A leucine on a loop of the yeast protein HMF1 marks the site targeted here, offering a hydrophobic side chain amid polar groups and stretches of backbone. The binder is a nanobody, whose variable loops are CDR1, CDR2 and CDR3. Every structure and change in binding below comes from calculation, with nothing measured.

Target sequence: MVTTLTPVICESAPAAAASYSHAMKVNNLIFLSGQIPVTPDNKLVEGSIADKAEQVIQNIKNVLEASNSSLDRVVKVNIFLADINHFAEFNSVYAKYFNTHKPARSCVAVAALPLGVDMEMEAIAAERD

Starting nanobody: EVQLVESGGGLVQAGGSLRLSCAASGFTISDLAMTWYRQAPGKEREWVAAIFKGGSTRYADSVKGRFTISRDNSKNTVYLQMNSLKPEDTAVYYCNVFIMDGGRIIDEYWGQGTQVTVSS

Modelled complex:
């Protein structure tokens, strides 16, 4: 056996009903599922693009900390925007969190996102040593 | 068993109105995101409207100002009030629930759909 797959367990989700995990670990890498701009108690962020970006990055941070990792260990991000014109405002928040450590990044506009949200972000990070 | 059952579809003239209902059983909708989607013949399923915990709503641009999503927690039911209907609104309308945790969707359930036909 060369590789072990470890799902990150979420206490607030119905484990038997979930179609996919918050994250999966393999070989000290953590693959996060995409995050949308809702609060931990599932309320939509109704403010600016910046407010939504802040929440999405906080959601990623929370999953990473539950996964024995942190934002400064992120190595790749993918960002999906409902409108490419939101990029500059999104990026103004993103840069606050990734100003010294700069992961590989893709950012694209998509036709639609779940629930009609404005953005979704996923990440790959390294587990802490 | 989780079940979503849509009703209220039918044939209506352009400019008319319909109210769709989605009755949920096997779970309580009060703290969940509930959604309407639609699928016209030969097209991909498209998002129409969502209502979030706390009452925030979102609408597709094509239906803004004409459709209203709401819920009645005492009846465990979600509604879609569709006004000023156009032939382009002809589709099967699906009710959906998203299970979310920590700002992400972790599962979803769908109803069987109800047909809405808008004639010119």
């Amino acid at each position: 056996m060369v590789t072990t797959l470890t799902p990150v367990i979420c206490e607030s989700a119905p484990a038997a009903a979930a179609s996919y995990s918050h994250a999966m670990k393999v070989n000290n890498l953590i693959f996060l599922s995409g995050q949308i701009p809702v609060t931990p108690d599932n309320k939509l962020v109704e403010g600016s693009i910046a407010d939504k970006a802040e929440q999405v990055i906080q959601n990623i941070k929370n999953v990473l900390e539950a996964s024995n990792s942190s934002l400064d260990r992120v190595v790749k991000v993918n960002i999906f925007l409902a409108d490419i014109n939101h990029f500059a405002e999104f990026n103004s928040v993103y840069a606050k969190y990734f100003n010294t450590h700069k992961p590989a990044r893709s950012c694209v506009a998509v036709a639609a996102l779940p629930l009609g949200v404005d953005m979704e972000m996923e990440a790959i990070a390294a587990e802490r040593d | 068993e989780v079940q979503l059952v849509e009703s209220g579809g039918g044939l209506v003239q352009a400019g008319g109105s319909l109210r769709l209902s989605c009755a949920a059983s096997g779970f309580t909708i009060s703290d969940l995101a509930m959604t309407w989607y639609r699928q016209a013949p030969g097209k991909e399923r498209e998002w129409v409207a969502a209502i979030f915990k706390g009452g925030s709503t979102r609408y597709a641009d094509s239906v803004k100002g004409r459709f209203t999503i709401s819920r009645d927690n005492s009846k465990n039911t979600v509604y879609l009030q569709m006004n000023s209907l156009k032939p382009e609104d002809t589709a099967v309308y699906y009710c959906n629930v998203f299970i979310m945790d920590g700002g992400r969707i972790i599962d979803e359930y769908w109803g069987q759909g109800t047909q809405v036909t808008v004639s010119s």

Numbering runs sequentially along each chain, without an antibody scheme. The leucine is the target's Leu115, and the nanobody approaches it with CDR3 lying along the neighboring target loops. Each variant is made from, and compared with, the best design so far, called the parent.

## Position 103

After mutating glycine 103 to aspartate in CDR3, predicted binding deteriorates. The glycine makes a backbone-to-backbone hydrogen bond with the target's Ile36, whereas the variant cannot be placed reliably. Such a close approach probably leaves little room for a side chain, especially a charged one.

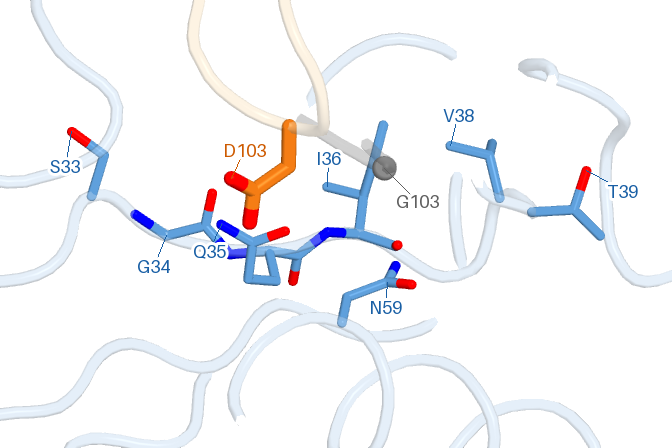
Glycine 103 to aspartate, laid onto the parent's pose near target Gln35 and Ile36, with the old residue gray, the new one orange and the target blue. Each close-up shows one of several predicted models, with close polar atoms joined by dashes; the description keeps to bonds found in a majority of the models.

## Position 105

The binder with isoleucine 105 to valine is a weaker predicted hit than the parent. This CDR3 isoleucine rests against target Ile36 and Pro114. Valine is one carbon shorter and may fail to fill that hydrophobic space, though the variant's pose is too uncertain to tell.

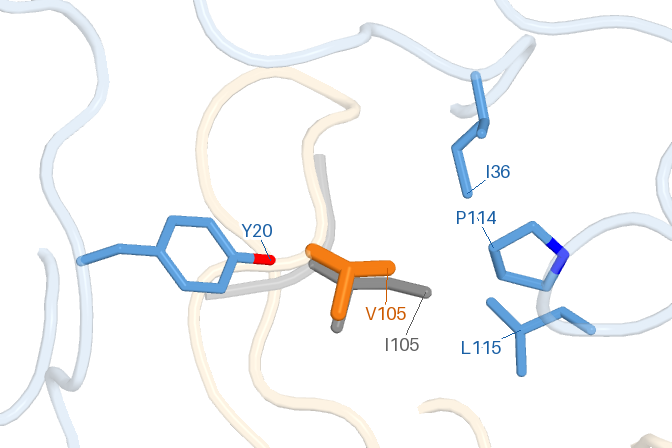
Isoleucine 105 to valine, with target Ile36 and Pro114.

## Position 102

Mutating glycine 102 to histidine makes no clear difference to predicted binding. The CDR3 glycine only grazes target Gln35, Pro40, Asn42 and Asn59, while histidine leans on Pro40. There seems to be room for a ring but little reward, and the parent stays.

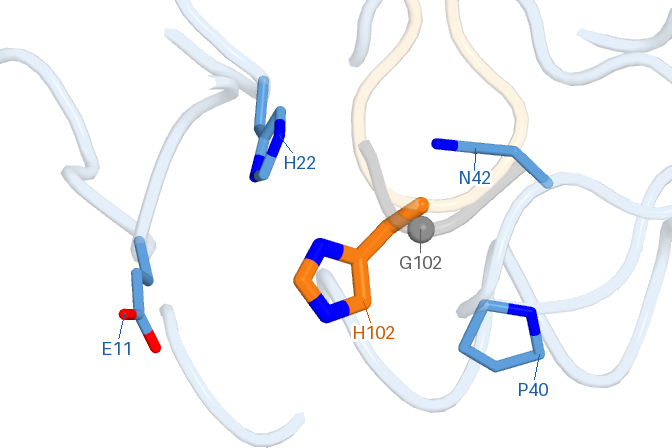
Glycine 102 to histidine, with target Pro40 and Asn42.

## Position 107

After mutating aspartate 107 to alanine in CDR3, predicted binding remains comparable. Aspartate touches target Ala18, and alanine touches both Ala17 and Ala18. The binder's Thr35 and Phe98 gain contact with target Leu115 and Pro114 respectively, while its Ile106 leaves Ala18. The acidic group appears dispensable, but the mutation is not kept.

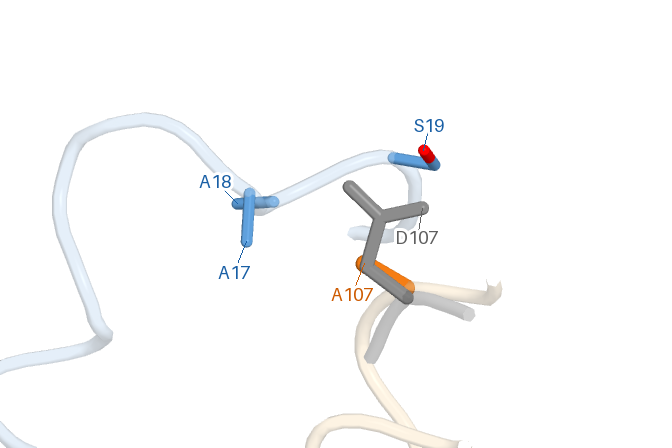
Aspartate 107 to alanine, with target Ala17 and Ala18.

## Position 107 again

With aspartate 107 to glutamine, the binder is a predicted hit comparable to the parent. Glutamine trades contact with target Ala18 for hydrogen bonds to the backbone and side chain of Ser19. Bonds that merely replace those to water often gain little, which may apply here. Aspartate stays.

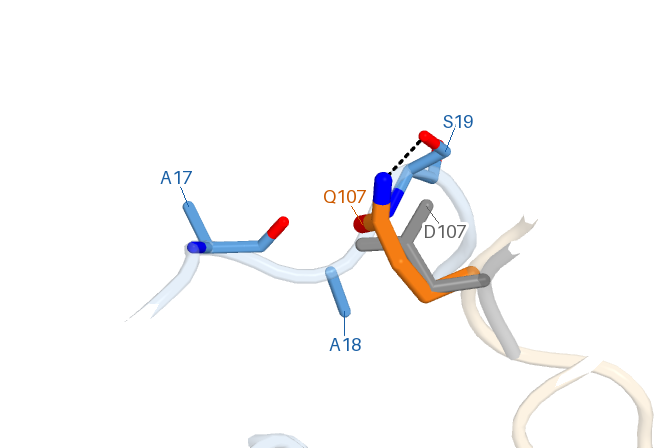
Aspartate 107 to glutamine, with target Ala18 and Ser19.

## Positions 53 and 103

Mutating lysine 53 to methionine and glycine 103 to tyrosine makes the nanobody bind worse in the prediction. In the parent, CDR2's Lys53 hydrogen-bonds to the backbone of target Asp41 and lies against Lys43. Methionine cannot donate that bond, and tyrosine may crowd the approach to target Ile36. No dependable pose emerges, and either mutation could be responsible.

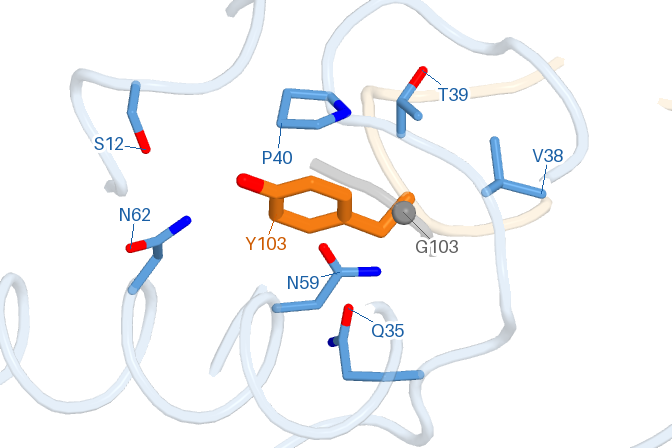
Glycine 103 to tyrosine, with target Gln35, Val38 and Asn59.

## Position 50

After mutating alanine 50 to leucine in CDR2, modelled binding deteriorates. Alanine just brushes target Leu115, and the variant has no well-defined placement. A light contact need not mean spare room: leucine may intrude on the space Leu115 occupies.

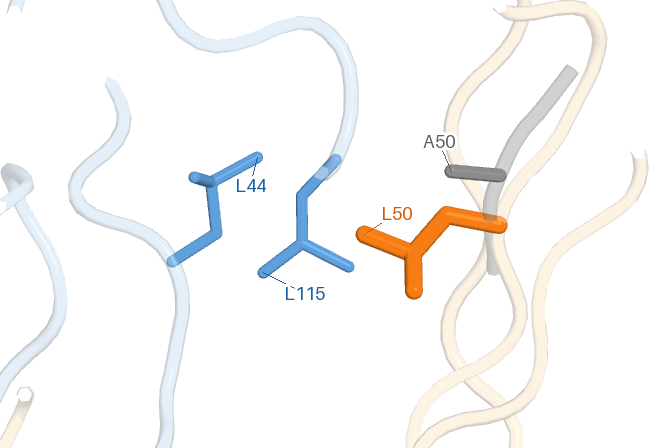
Alanine 50 to leucine, with target Leu44 and Leu115.

## Positions 100 and 106

The binder with methionine 100 to leucine and isoleucine 106 to leucine is a stronger predicted hit than the parent. Position 100 keeps its backbone hydrogen bond to target Asn42 and exchanges contact with Val38 for Leu115. Position 106 keeps its backbone pairing with target Ser19 but leaves Ala18.

Elsewhere, the binder's Thr35 reaches Leu115, Phe98 reaches Pro114, and the Gly102 backbone bonds to Asn42. A snugger enclosure of Leu115 is a plausible explanation, though neither CDR3 mutation can be credited alone. Both pass into the new parent.

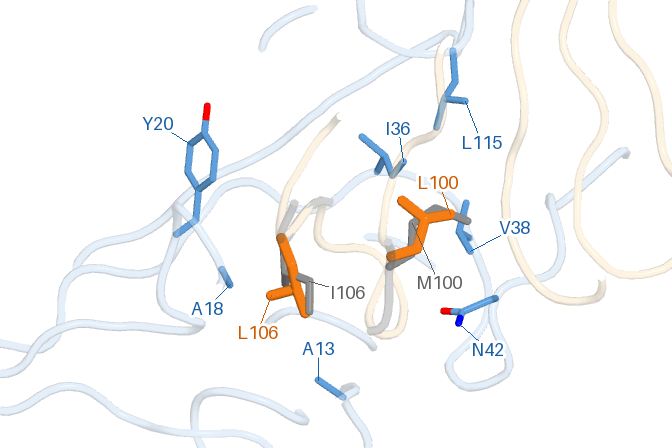
Methionine 100 to leucine and isoleucine 106 to leucine, with target Ala18, Val38, Asn42 and Leu115.

## Position 98

Mutating phenylalanine 98 to leucine makes the nanobody a poorer predicted binder. The ring, at the base of CDR3, lies against target Pro114 and Leu115. Leucine's branched shape may fit awkwardly there, but with the variant's pose unresolved, the contacts give no answer.

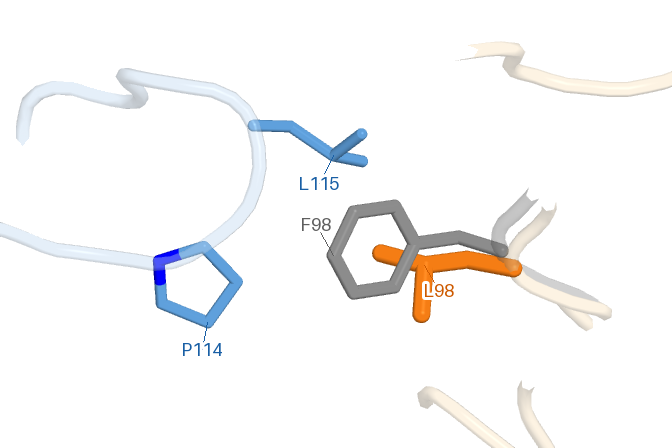
Phenylalanine 98 to leucine, with target Pro114 and Leu115.

## Position 52

After mutating phenylalanine 52 to glycine, predicted binding deteriorates sharply. This CDR2 ring bridges target Leu44 and Leu115, and the variant finds no convincing pose. Glycine presumably leaves those hydrophobic side chains uncovered and may also loosen the loop.

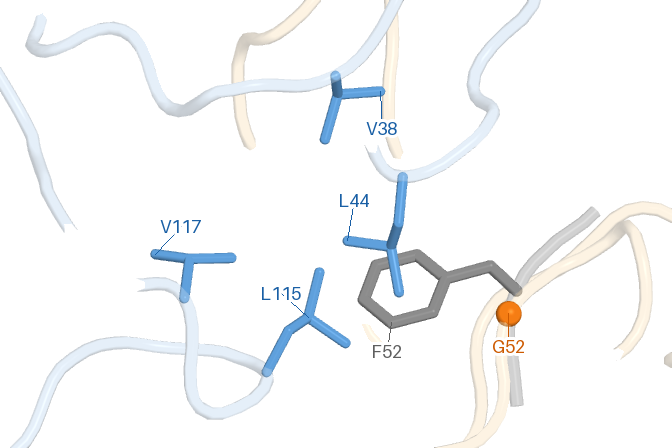
Phenylalanine 52 to glycine, with target Leu44 and Leu115.

## Position 101

With aspartate 101 to glycine, the binder is a weaker predicted hit than the parent. The CDR3 aspartate sits against target His22 and hydrogen-bonds to it, whereas glycine hardly reaches it. The binder's Gly102 and Arg104 also lose hydrogen bonds to target Asn42 and Tyr20 respectively, despite new contacts from Leu106 and Asp107. The aspartate probably helps hold the loop in position.

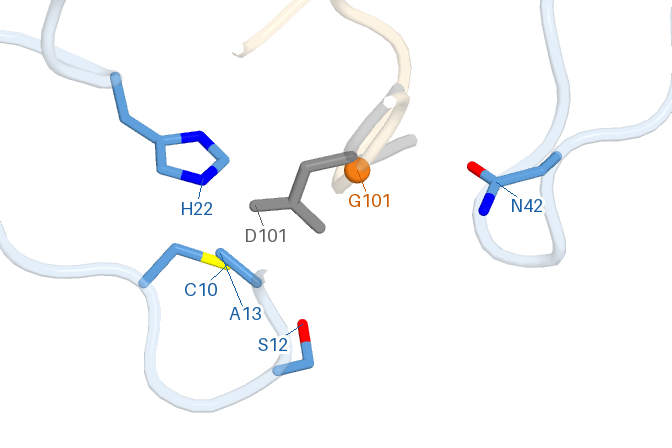
Aspartate 101 to glycine, with target His22 and Asn42.

## Positions 52 and 103

Mutating phenylalanine 52 to tyrosine and glycine 103 to aspartate makes the nanobody bind far worse in the prediction, leaving its placement uncertain. Tyrosine brings a hydroxyl toward target Leu44 and Leu115, while aspartate may again obstruct the pairing with Ile36. The aspartate was unfavorable alone in an earlier parent, so tyrosine's share is unknown.

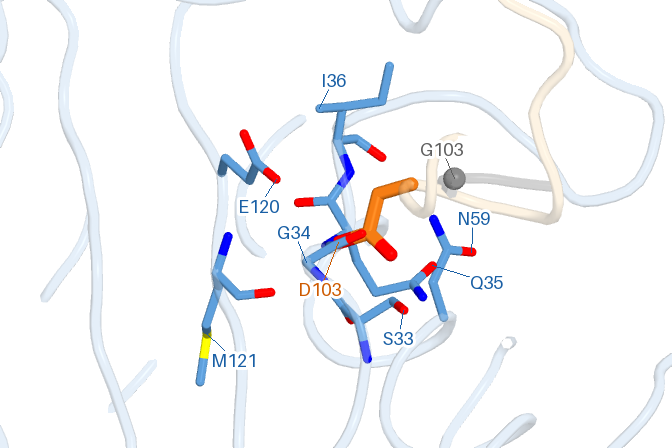
Glycine 103 to aspartate, laid onto the parent's pose near target Gln35, Ile36 and Glu120.

## Position 104

After mutating arginine 104 to threonine in CDR3, predicted binding improves greatly. Arginine hydrogen-bonds to target His22 and the backbone of Tyr20 and Ser21, and presses against Ser33. Threonine gives these up, stays against His22 and forms a hydrogen bond to Gln35. The binder's Ile99, Leu106 and Asp107 gain contact with target Pro14, His22 and Ala18 respectively.

Burying a long, charged side chain is costly even when it finds partners, and the compact threonine may let the loop settle closer. This variant becomes the parent.

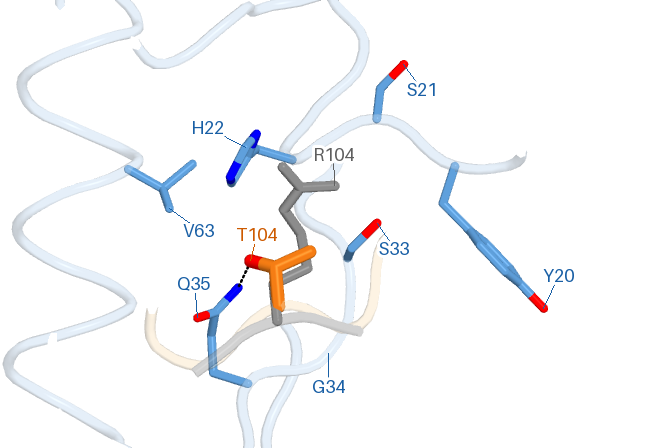
Arginine 104 to threonine, with target Tyr20, Ser21, His22 and Gln35.

## Positions 35 and 101

The binder with threonine 35 to arginine and aspartate 101 to glutamate is a much weaker predicted hit than the parent. CDR1's Thr35 skims target Leu115, while Asp101 hydrogen-bonds to target Ser12, His22 and the Ala13 backbone. Arginine could force bulk and charge against the leucine, and glutamate could overshoot its partners. The pose is unreliable, and the two effects cannot be separated.

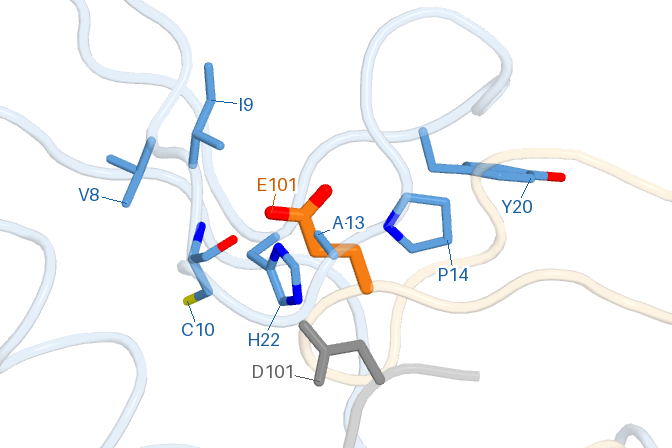
Aspartate 101 to glutamate, laid onto the parent's pose near target Ala13 and His22.

## Position 99

Mutating isoleucine 99 to proline makes the nanobody bind far worse in the prediction. Isoleucine touches target Pro14, proline keeps no consistent contact, and the binder's Leu106 loses target Ala13. Proline restricts the backbone and lacks an amide hydrogen, so it may distort CDR3 beyond this one position.

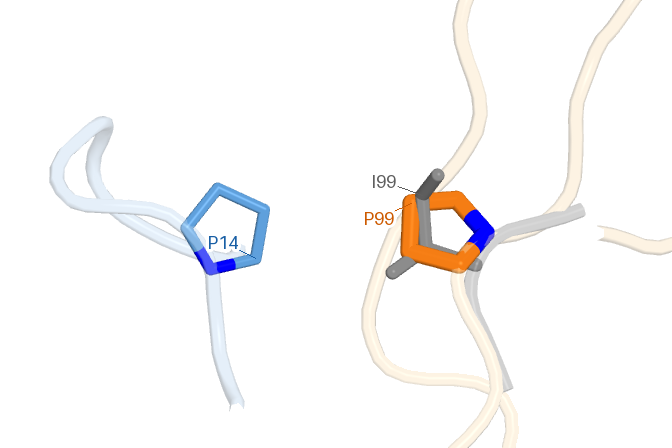
Isoleucine 99 to proline, with target Pro14.

## Position 98 again

After mutating phenylalanine 98 to alanine, predicted binding improves. Alanine still touches target Leu115 but gives up Pro114. The binder's Ala33 and Trp47 also lose contact with Leu115, while its framework Tyr37 gains a hydrogen bond to that residue's backbone.

Removing the ring may let the target loop shift toward Tyr37. Leucine, tried in an earlier parent, was perhaps too bulky to allow this while lacking the ring's flat contact. The alanine is kept.

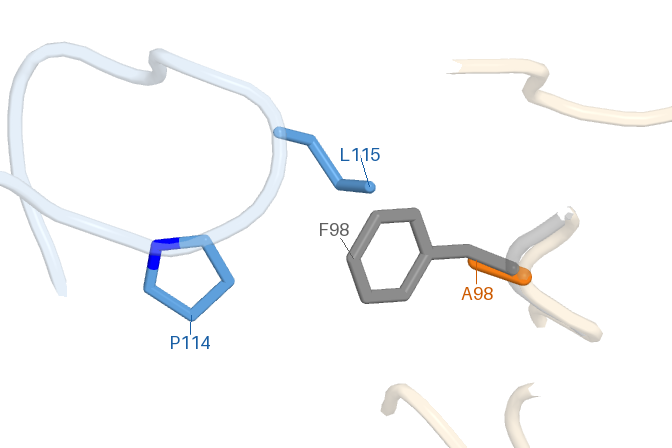
Phenylalanine 98 to alanine, with target Pro114 and Leu115.

## The resulting design

The best design carries phenylalanine 98 to alanine, methionine 100 to leucine, arginine 104 to threonine and isoleucine 106 to leucine. It is predicted to bind far better than the starting nanobody, with a confidently modelled interface.

Final nanobody: EVQLVESGGGLVQAGGSLRLSCAASGFTISDLAMTWYRQAPGKEREWVAAIFKGGSTRYADSVKGRFTISRDNSKNTVYLQMNSLKPEDTAVYYCNVAILDGGTILDEYWGQGTQVTVSS

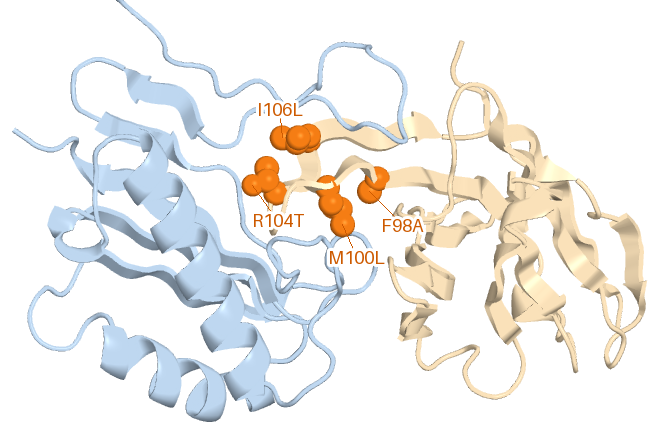
The final complex, with the target pale blue, the binder pale orange and the side chains that differ from the start as orange spheres.

## What HMF1 wants from a binder

The predictions favor a fitted, largely hydrophobic enclosure for target Leu115, built from the binder's Thr35, Phe52, Ala98, Leu100 and Ile105, with Tyr37 bonding to the leucine's backbone. They prefer a ring at 52, isoleucine over valine at 105, and alanine at 50 and 98. CDR2 adds polar support, with Lys53 bonding to the backbone of target Asp41, Ser56 to Glu46, and Arg58 forming a salt bridge with Asp118, although none of these was varied alone.

Along CDR3, the predictions favor backbone hydrogen bonds to target Ser19, Tyr20, Ile36 and Asn42, with glycine at 103, aspartate at 101 facing His22, and a small polar threonine at 104 reaching Gln35. Positions 102 and 107 tolerate the substitutions tried. The changes to avoid are a side chain at 103, proline at 99, glycine at 52 or 101, arginine at 104, and leucine at 50 or 98.